# Side-chain chemistry at a minibinder interface with a Thermonema protein

A protein surface that mixes exposed leucines with charged residues poses a twofold problem: a binder must cover the nonpolar patches while offering partners to the charges beside them. The nitric oxide reductase activation protein from Thermonema presents such a site, formed by helices and a neighboring loop. Every structure and every effect on binding described here comes from computation, not experiment.

The target sequence, possibly one domain of the protein, is: MDIRFYWEQYNSNRPHEVSEATFRSLCLLYPVVYVLTADGKLDLVERHFLKQMEKSSDSGNDLLHLEVLHIAQNRDAYRPLFVDALHDLLQKGDIKADTIFHSMLLAARCSYNDWKNNAIYAQYPAWAEVPVKLLAVFLQASEEKSSLSEAEKQAIVEMMEALTGDATPYAQEIEAADL

The starting 94-residue minibinder is: MGFAELKNFDPESKEDQKKFLALIKELVAGGLEETLTSKDIGVGLNIIFDVRDENPELAKEILSLVKEALKNPKKYSKLQYAMLDYSKFILERN

Modelled complex:
């Protein structure tokens, strides 16, 4: 199925539609949202995100922030839709599975003073909006860590299994890096 | 004028509670469409968290207003709807 089919399905469930560009950005953000909400501390993540909205000027990205919160609040219900949409993007070569994997690792481990792989965002399609890098930072601002929780590891492995059909190499990379 | 002006909301202040409820009632009535910004939504929803946690009676009143409003979601703009829907979600969750 084409990405536009999944965009139309998303909008059919929303009283206010999003643009295709917004939907494509939500697809790319979904794996990051999936891992960031894995620990079940949704209130803390939402409060942090809302605090960033308090600081924003009235920019053109305000609606993307609101849709990210909606998806975070309904993460499990949206999983089939976004996984299927991501299969289309992967099959068309718009993004690589390894890029999604390392983005989830970055989001779970963020360090304020060392962006180990800022080049990862150059691996995203040119049409993608760039908030993934900023959202990952803001969602992780209260945590500074070198390892992953068991819930975060499970979320990453589950997502990579759903996207690729074989999470084994990604689980092995997590274990080998002592994450 | 809007939710952003309650940035220093005190959940124990009866005056602040009254001001917040009045803004919620204005929102439910279809107001604030021209003034509601992402800053207003951020401030307002953080107050909803405080109300849920610290004022069960006010939380119940707001939830009732918001549930009634959401029976006709197309009455509202995208930002009004987002404020209402997220308020409901927060107030229903413990």
């Amino acid at each position: 199925m084409d990405i536009r089919f999944y965009w139309e399905q998303y909008n059919s469930n929303r009283p206010h539609e999003v643009s295709e560009a917004t939907f494509r950005s939500l697809c790319l953000l979904y794996p990051v949202v999936y891992v960031l909400t894995a620990d079940g501390k949704l209130d803390l993540v939402e409060r942090h995100f809302l605090k960033q909205m308090e600081k924003s000027s009235d920019s053109g990205n305000d609606l993307l922030h609101l849709e990210v919160l909606h998806i975070a609040q309904n993460r499990d219900a949206y999983r089939p839709l976004f996984v299927d949409a991501l299969h289309d993007l992967l099959q068309k070569g718009d993004i690589k599975a390894d890029t999604i994997f390392h983005s989830m690792l970055l989001a779970a481990r963020c360090s304020y003073n060392d962006w180990k792989n800022n080049a990862i965002y150059a691996q995203y399609p040119a049409w993608a909006e760039v908030p993934v890098k900023l959202l990952a930072v803001f969602l992780q601002a209260s945590e500074e860590k070198s390892s992953l929780s068991e819930a975060e590891k499970q979320a990453i492995v589950e997502m990579m299994e759903a996207l690729t059909g074989d999470a084994t190499p990604y689980a092995q990379e997590i274990e080998a890096a002592d994450l | 004028m809007g939710f952003a002006e309650l940035k220093n909301f005190d959940p124990e202040s009866k005056e602040d509670q009254k001001k917040f409820l009045a803004l919620i009632k204005e929102l439910v009535a279809g107001g604030l469409e021209e003034t509601l910004t992402s800053k207003d939504i951020g401030v307002g929803l953080n107050i909803i968290f405080d109300v849920r946690d610290e004022n069960p009676e006010l939380a119940k009143e707001i939830l009732s207003l918001v549930k009634e409003a959401l029976k006709n979601p197309k009455k509202y703009s995208k930002l009004q709807y987002a404020m209402l829907d997220y308020s409901k979600f927060i107030l229903e969750r413990n």

The binder's helix 2 lies along target Asp43, Glu46, Arg47, Leu50, Met53 and Glu54. Its helix 4 meets target Leu63, Leu66, His70 and Gln73, while the preceding loop touches target Pro15 and His16. Each trial modifies the working design, meaning the best design so far, and is compared with it. Substitutions always refer to the binder.

## The helix 2 face and its charged border

Applied to the starting design, p.Gly42Ala with p.Asp85Glu favors predicted binding. Binder Gly42 only grazes target Leu50, Met53 and Glu54, whereas alanine's methyl group rests against all three. On helix 4, Asp85 scarcely reaches target His70, but the longer glutamate hydrogen-bonds to it and forms a salt bridge with target Arg14. Either change could explain the gain, and both are carried forward.

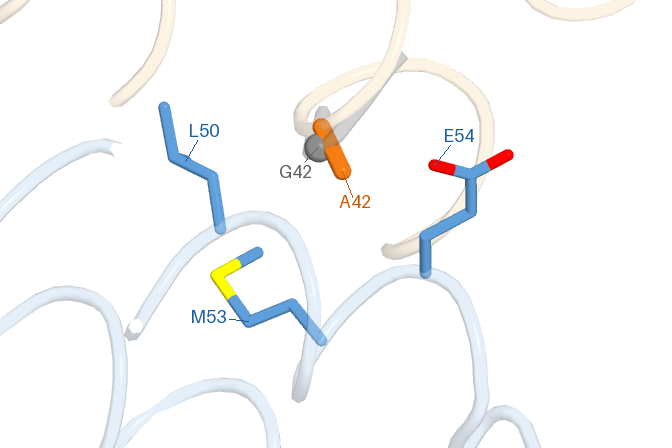
The p.Gly42Ala site with target Leu50, Met53 and Glu54, showing the old side chain in gray, the new in orange and target residues in blue. Only one of the repeated predictions is pictured each time, with dashes for its possible hydrogen bonds; the text follows the consensus of the predictions, so the two can differ.

The binder is next changed by p.Asp50Glu and p.Arg93Ala, and modelled binding is impaired. On helix 2, Glu50 keeps the charge of aspartate but not its salt bridge to target Arg47. In the terminal loop, alanine gives up arginine's salt bridges to target Asp43 and Glu46, along with its contacts to Leu42 and Gln73. Both losses are plausible causes, and the pair is discarded.

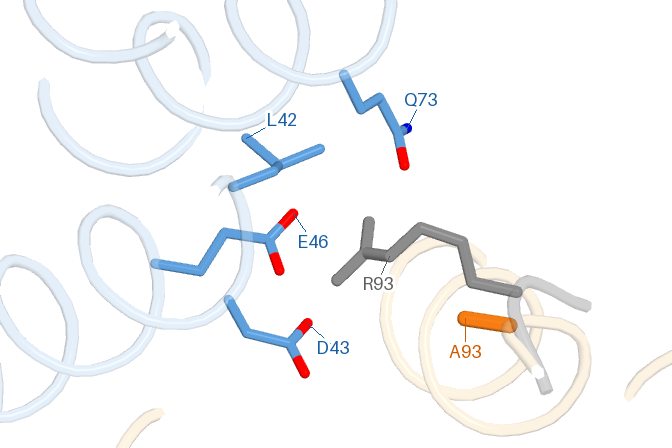
The p.Arg93Ala site with target Leu42, Asp43, Glu46 and Gln73.

Together, p.Arg52Glu and p.Tyr76Phe are predicted to reduce affinity. Reversing the charge at helix 2 position 52 removes a salt bridge with target Asp43. Loop residue 76 hydrogen-bonds to target His16 through its backbone, and phenylalanine preserves that bond. The charge reversal is thus the likelier cause, though it is not isolated. Neither is kept.

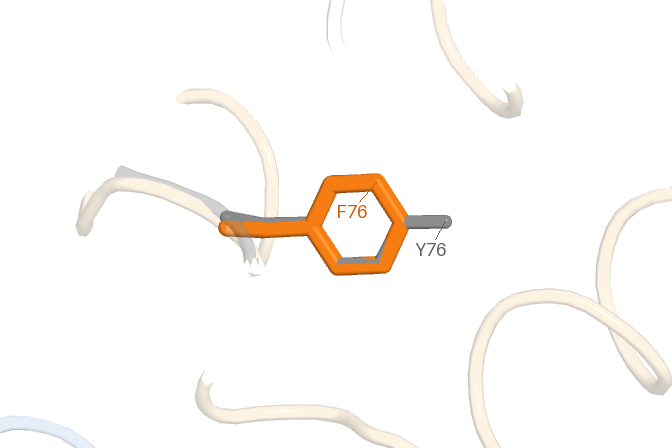
The p.Tyr76Phe site, with no target residue close enough to be drawn.

## Aromatic side chains and the terminal loop

The combination of p.Glu12Lys and p.Ala82Tyr yields a tighter binder in the model. On helix 4, Ala82 touches only target Leu66. Tyrosine retains this contact and extends to target Glu67, packing against it and donating a hydrogen bond. Binder Tyr81 also gains a hydrogen bond to target Arg14. Loop residue 12 makes no lasting contact in either form, which points toward the tyrosine. Both enter the working design.

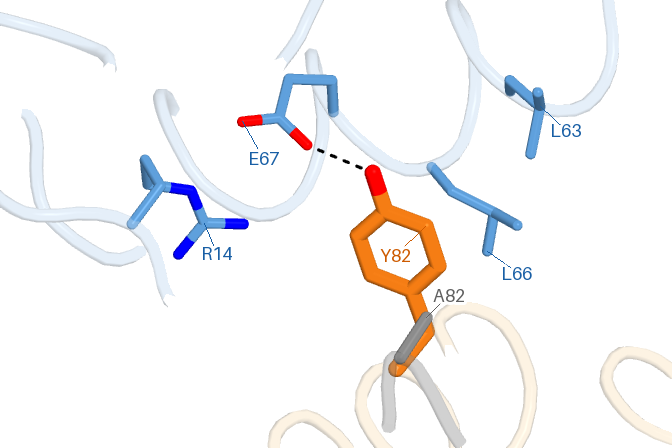
The p.Ala82Tyr site with target Arg14, Leu63, Leu66 and Glu67.

Incorporating p.Ile41Val, p.Phe49Ile and p.Tyr82Phe is not expected to alter affinity appreciably. Val41 nearly loses touch with target Leu66, Ile49 keeps target Arg47 but releases Asp43 and Glu46, and Phe82 lacks the hydroxyl that bonds to target Glu67. New contacts from binder Asn46 and Tyr86 may compensate. The working design is unchanged.

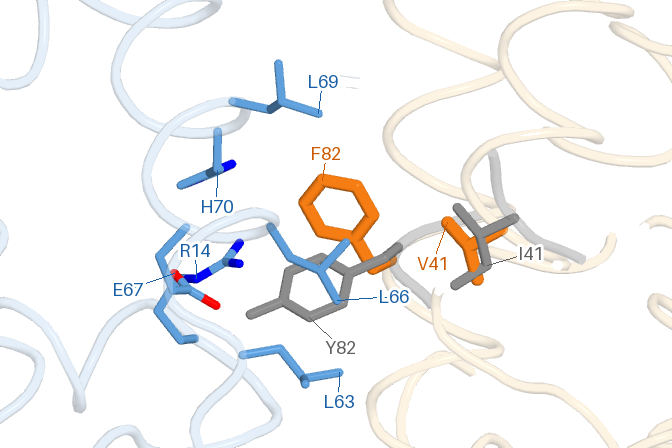
The p.Tyr82Phe and p.Ile41Val sites with target residues including Leu66, Glu67 and His70.

For the p.Arg93Gly variant, computed binding is far weaker than that of the working design. Glycine abandons the salt bridges to target Asp43 and Glu46 and the packing against target Leu42, although binder Phe89 picks up that leucine. This lone substitution suggests that the acidic patch needs a long, cationic partner, with added backbone flexibility perhaps compounding the loss. Arginine stays.

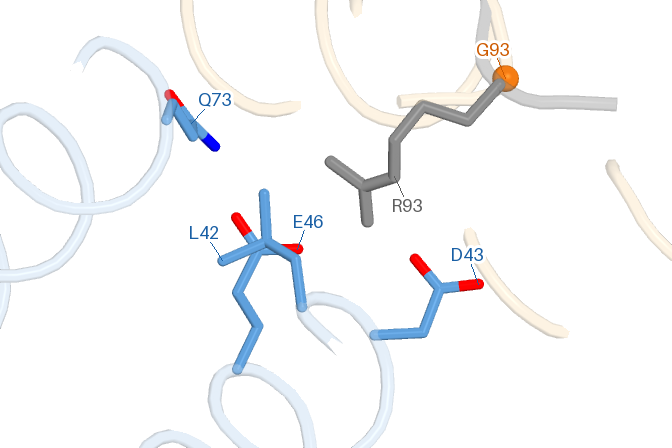
The p.Arg93Gly site with target Leu42, Asp43, Glu46 and Gln73.

Applied together, p.Ala69Gly and p.Phe89Gln are roughly neutral for predicted binding. Position 69, on helix 3, has no persistent target contact. On helix 4, glutamine lies against target Gln73 as phenylalanine does, so this polar neighbor appears not to require an aromatic ring. The pair is not adopted.

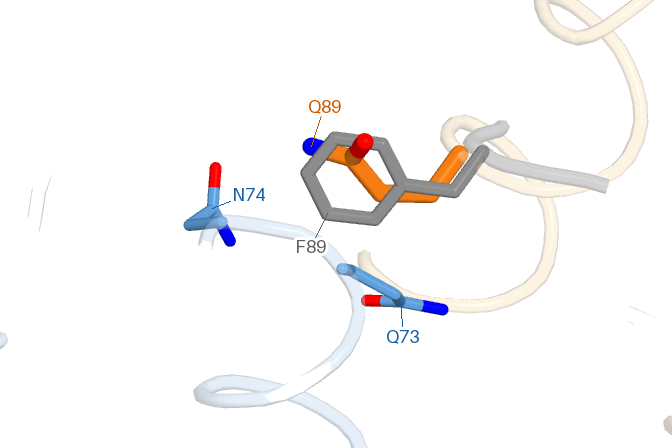
The p.Phe89Gln site with target Gln73 and Asn74.

The next trial introduces p.Ser38Asn, p.Phe49Gly and p.Tyr81Asp, and modelled binding is severely impaired. Asn38 loses serine's hydrogen bond to target Asp62 and its contact with Met53. Gly49 leaves target Asp43, Glu46 and Arg47 largely uncovered. Asp81 still meets target His16, but neither Pro15 nor Arg14. Removing two rings probably costs considerable buried surface, although the damage cannot be apportioned. All three are dropped.

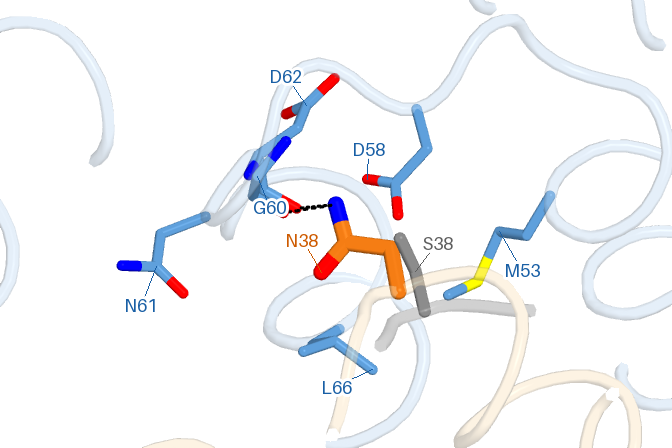
The p.Ser38Asn site with target residues including Met53, Asp62 and Leu66.

## The Leu50 patch and the His70 surface of the target

On its own, p.Ala42Leu is predicted to reduce affinity. Leucine meets target Leu50 and Glu54, just as alanine does. Elsewhere on helix 2, however, Ser38 loses packing against target Asp62, Asn46 its hydrogen bond to target Arg47, and Phe49 its contact with target Glu46. Leucine may be too bulky to let the helix settle, and it is not retained.

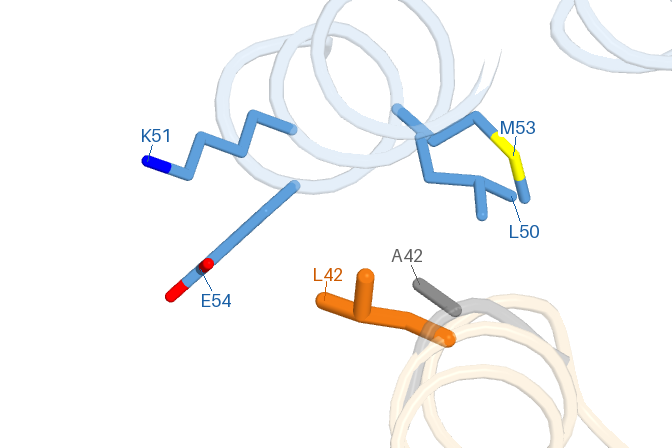
The p.Ala42Leu site with target Leu50, Lys51, Met53 and Glu54.

Combining p.Glu85Gln with p.Arg93Tyr yields a much looser binder in the model. Gln85 keeps neither the salt bridge to target Arg14 nor the hydrogen bond to His70. Tyr93 makes no stable contact, so bulk does not seem to replace positive charge beside target Asp43 and Glu46. The earlier glycine result suggests that losing Arg93 could account for much of this. Both are discarded.

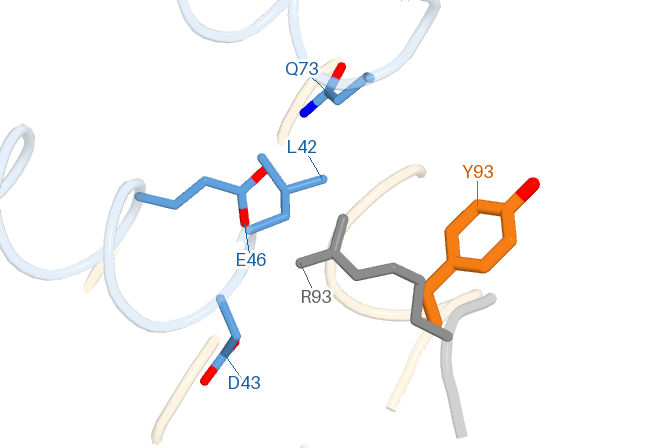
The p.Arg93Tyr site with target Leu42, Asp43, Glu46 and Gln73.

Incorporating p.Tyr86Asn is expected to boost affinity. On helix 4, tyrosine lies against target Leu66, Leu69, His70 and Gln73 and hydrogen-bonds to the target backbone. Asparagine exchanges all this for a hydrogen bond to Gln73. The contacts do not explain the gain, though the ring may carry some strain or desolvation cost. Asn86 joins the working design.

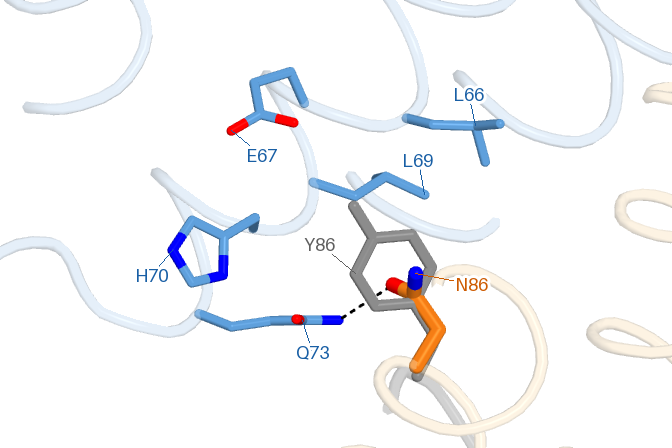
The p.Tyr86Asn site with target Leu66, Glu67, Leu69, His70 and Gln73.

For the p.Glu85Lys variant, computed binding is on par with that of the working design. Lysine forfeits the salt bridge to target Arg14 but still packs against and hydrogen-bonds to target His70. Tolerance of a charge reversal implies that reaching His70 may matter more than pairing with Arg14. Glutamate remains.

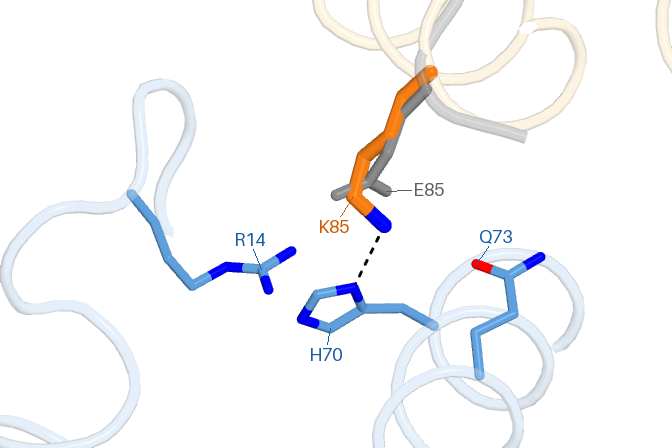
The p.Glu85Lys site with target Arg14, His70 and Gln73.

As a set, p.Asn46Glu, p.Glu85Arg and p.Phe89His are about neutral for predicted binding. Binder Glu46 turns a hydrogen bond with target Arg47 into a salt bridge. Arg85 brings a like charge near target Arg14, but pairs with target Glu67 and stays against His70. His89 preserves the contact with target Gln73. Gains and penalties may cancel, and none is carried forward.

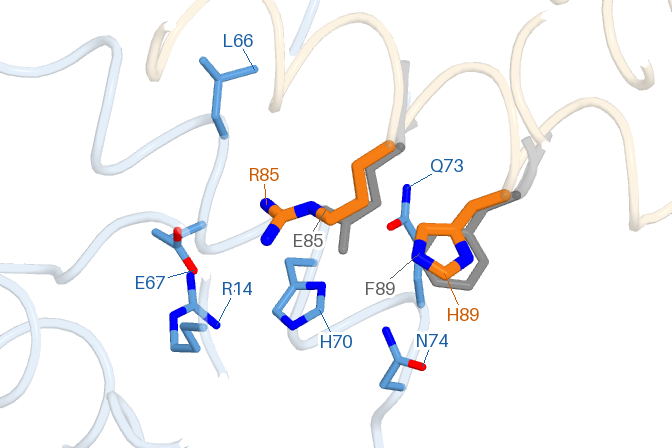
The p.Glu85Arg and p.Phe89His sites with target residues including Arg14, Glu67, His70 and Gln73.

## The helix 2 packing site and the contacts around target His16

The binder is changed by p.Met1Glu, p.Ala42Val and p.Glu54Lys, and modelled binding is enhanced. Valine meets target Leu50, Met53 and Glu54, as alanine does, but offers more nonpolar surface without leucine's length. Binder Lys39 gains a hydrogen bond to the backbone of target Glu54, and binder Ser77 a backbone bond to target His16. Binder positions 1 and 54 make no lasting contact, so valine is the natural explanation, although altered charge could contribute. All three are kept.

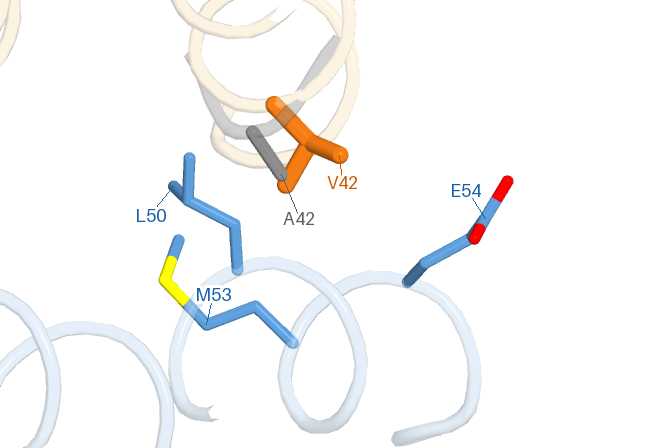
The p.Ala42Val site with target Leu50, Met53 and Glu54.

Together, p.Ser77Gly and p.Asn86Glu are predicted to reduce affinity sharply. Gly77 loses the backbone hydrogen bond to target His16, perhaps because the loop becomes more flexible. Glu86 still bonds to target Gln73 and adds packing against Leu69, but places a negative charge close to target Glu46. Either defect could dominate, and the working design stands.

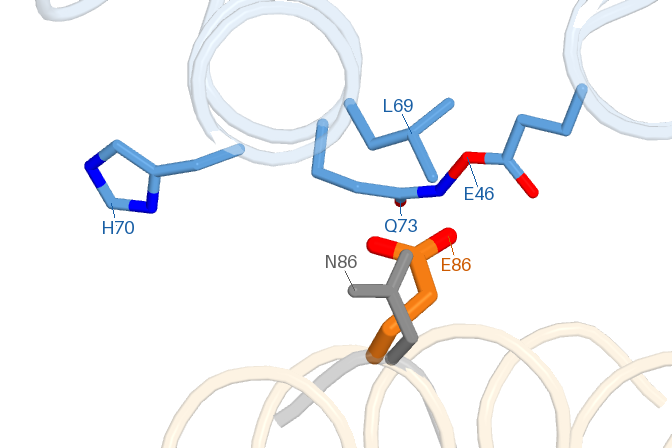
The p.Asn86Glu site with target Glu46, Leu69, His70 and Gln73.

The set p.Val42Ala, p.Asn55Val and p.Leu79Lys yields a looser binder in the model. Ala42 touches the same target residues with less bulk, and loop position 55 remains out of contact. On helix 4, Lys79 gains a salt bridge to target Asp58 and packing against Leu63, yet binder Lys39, Ser77 and Asn86 lose hydrogen bonds to the target. The result fits a preference for valine at 42 without establishing it. None is retained.

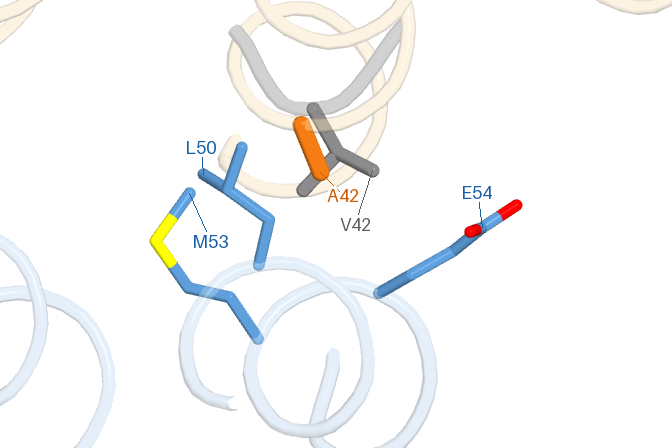
The p.Val42Ala site with target Leu50, Met53 and Glu54.

Incorporating p.Tyr76Asp and p.Tyr82Trp is expected to reduce affinity greatly. Asp76 keeps its backbone bond to target His16, but neighboring binder Ser77 loses its own. Trp82 covers target Leu66 and Glu67 without hydrogen-bonding to the latter. Phenylalanine also lacks that bond and appears in a neutral variant, so tryptophan's bulk or a disturbed loop seems the likelier cause. Both are dropped.

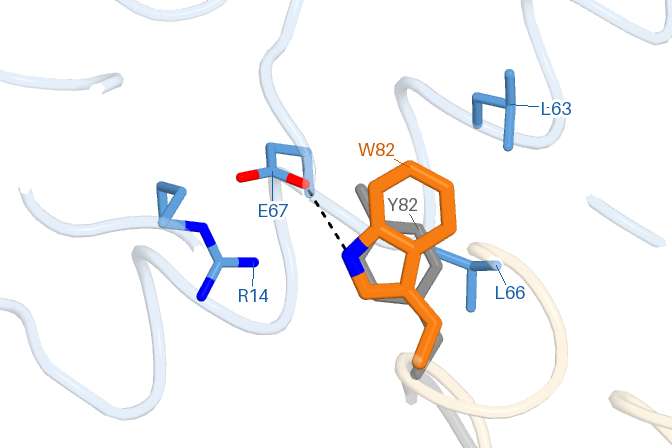
The p.Tyr82Trp site with target Arg14, Leu63, Leu66 and Glu67.

For the variant carrying p.Ile41Leu and p.Lys78Arg, computed binding is comparable to that of the working design. Leu41 retains the contact with target Leu66. On helix 4, Arg78 lies against target His16 and Leu63 as lysine does, adding hydrogen bonds to His16 and Glu17. Lost contacts at binder Lys39 and Tyr82 may offset these, and the pair is not adopted.

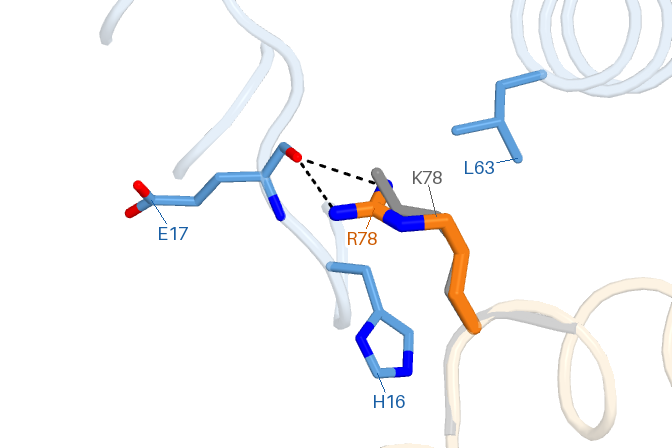
The p.Lys78Arg site with target His16, Glu17 and Leu63.

## What the target asks of a binder

The best design carries p.Met1Glu, p.Glu12Lys, p.Gly42Val, p.Glu54Lys, p.Ala82Tyr, p.Asp85Glu and p.Tyr86Asn. It is predicted to bind far better than the starting design, with a confidently modelled interface.

Its sequence is: EGFAELKNFDPKSKEDQKKFLALIKELVAGGLEETLTSKDIVVGLNIIFDVRDKNPELAKEILSLVKEALKNPKKYSKLQYYMLENSKFILERN

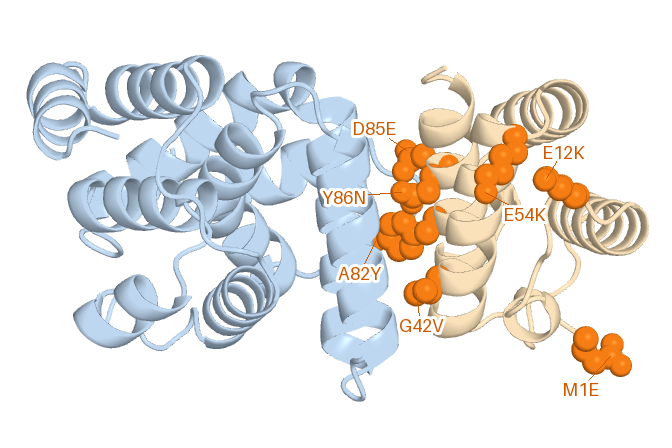
The final complex, with the target in pale blue, the binder in pale orange and side chains that differ from the start as orange spheres.

The predictions favor a positive charge facing target Asp43 and Glu46, supplied by binder Arg93 and probably supported by Arg52. Against target Leu50 and Met53, they favor a compact nonpolar residue at binder position 42, with valine the best candidate. On helix 4, they favor tyrosine at 82, over target Leu66 and Glu67, and a small, neutral asparagine at 86, beside target Gln73. Position 85 appears to suit a long, charged side chain of either sign that reaches target His70.

Substantial side chains at binder positions 49 and 81, and the loop's backbone bonds to target His16, appear worth preserving, although that evidence comes from combined substitutions. Positions 41, 78 and 89 seem more permissive.

The predictions most clearly disfavor removing Arg93 or placing leucine at 42. Less certainly, they disfavor acidic residues at 52 and 86, which lie near the target's own acids, glycine at 49 or 77, and tryptophan at 82 combined with aspartate at 76.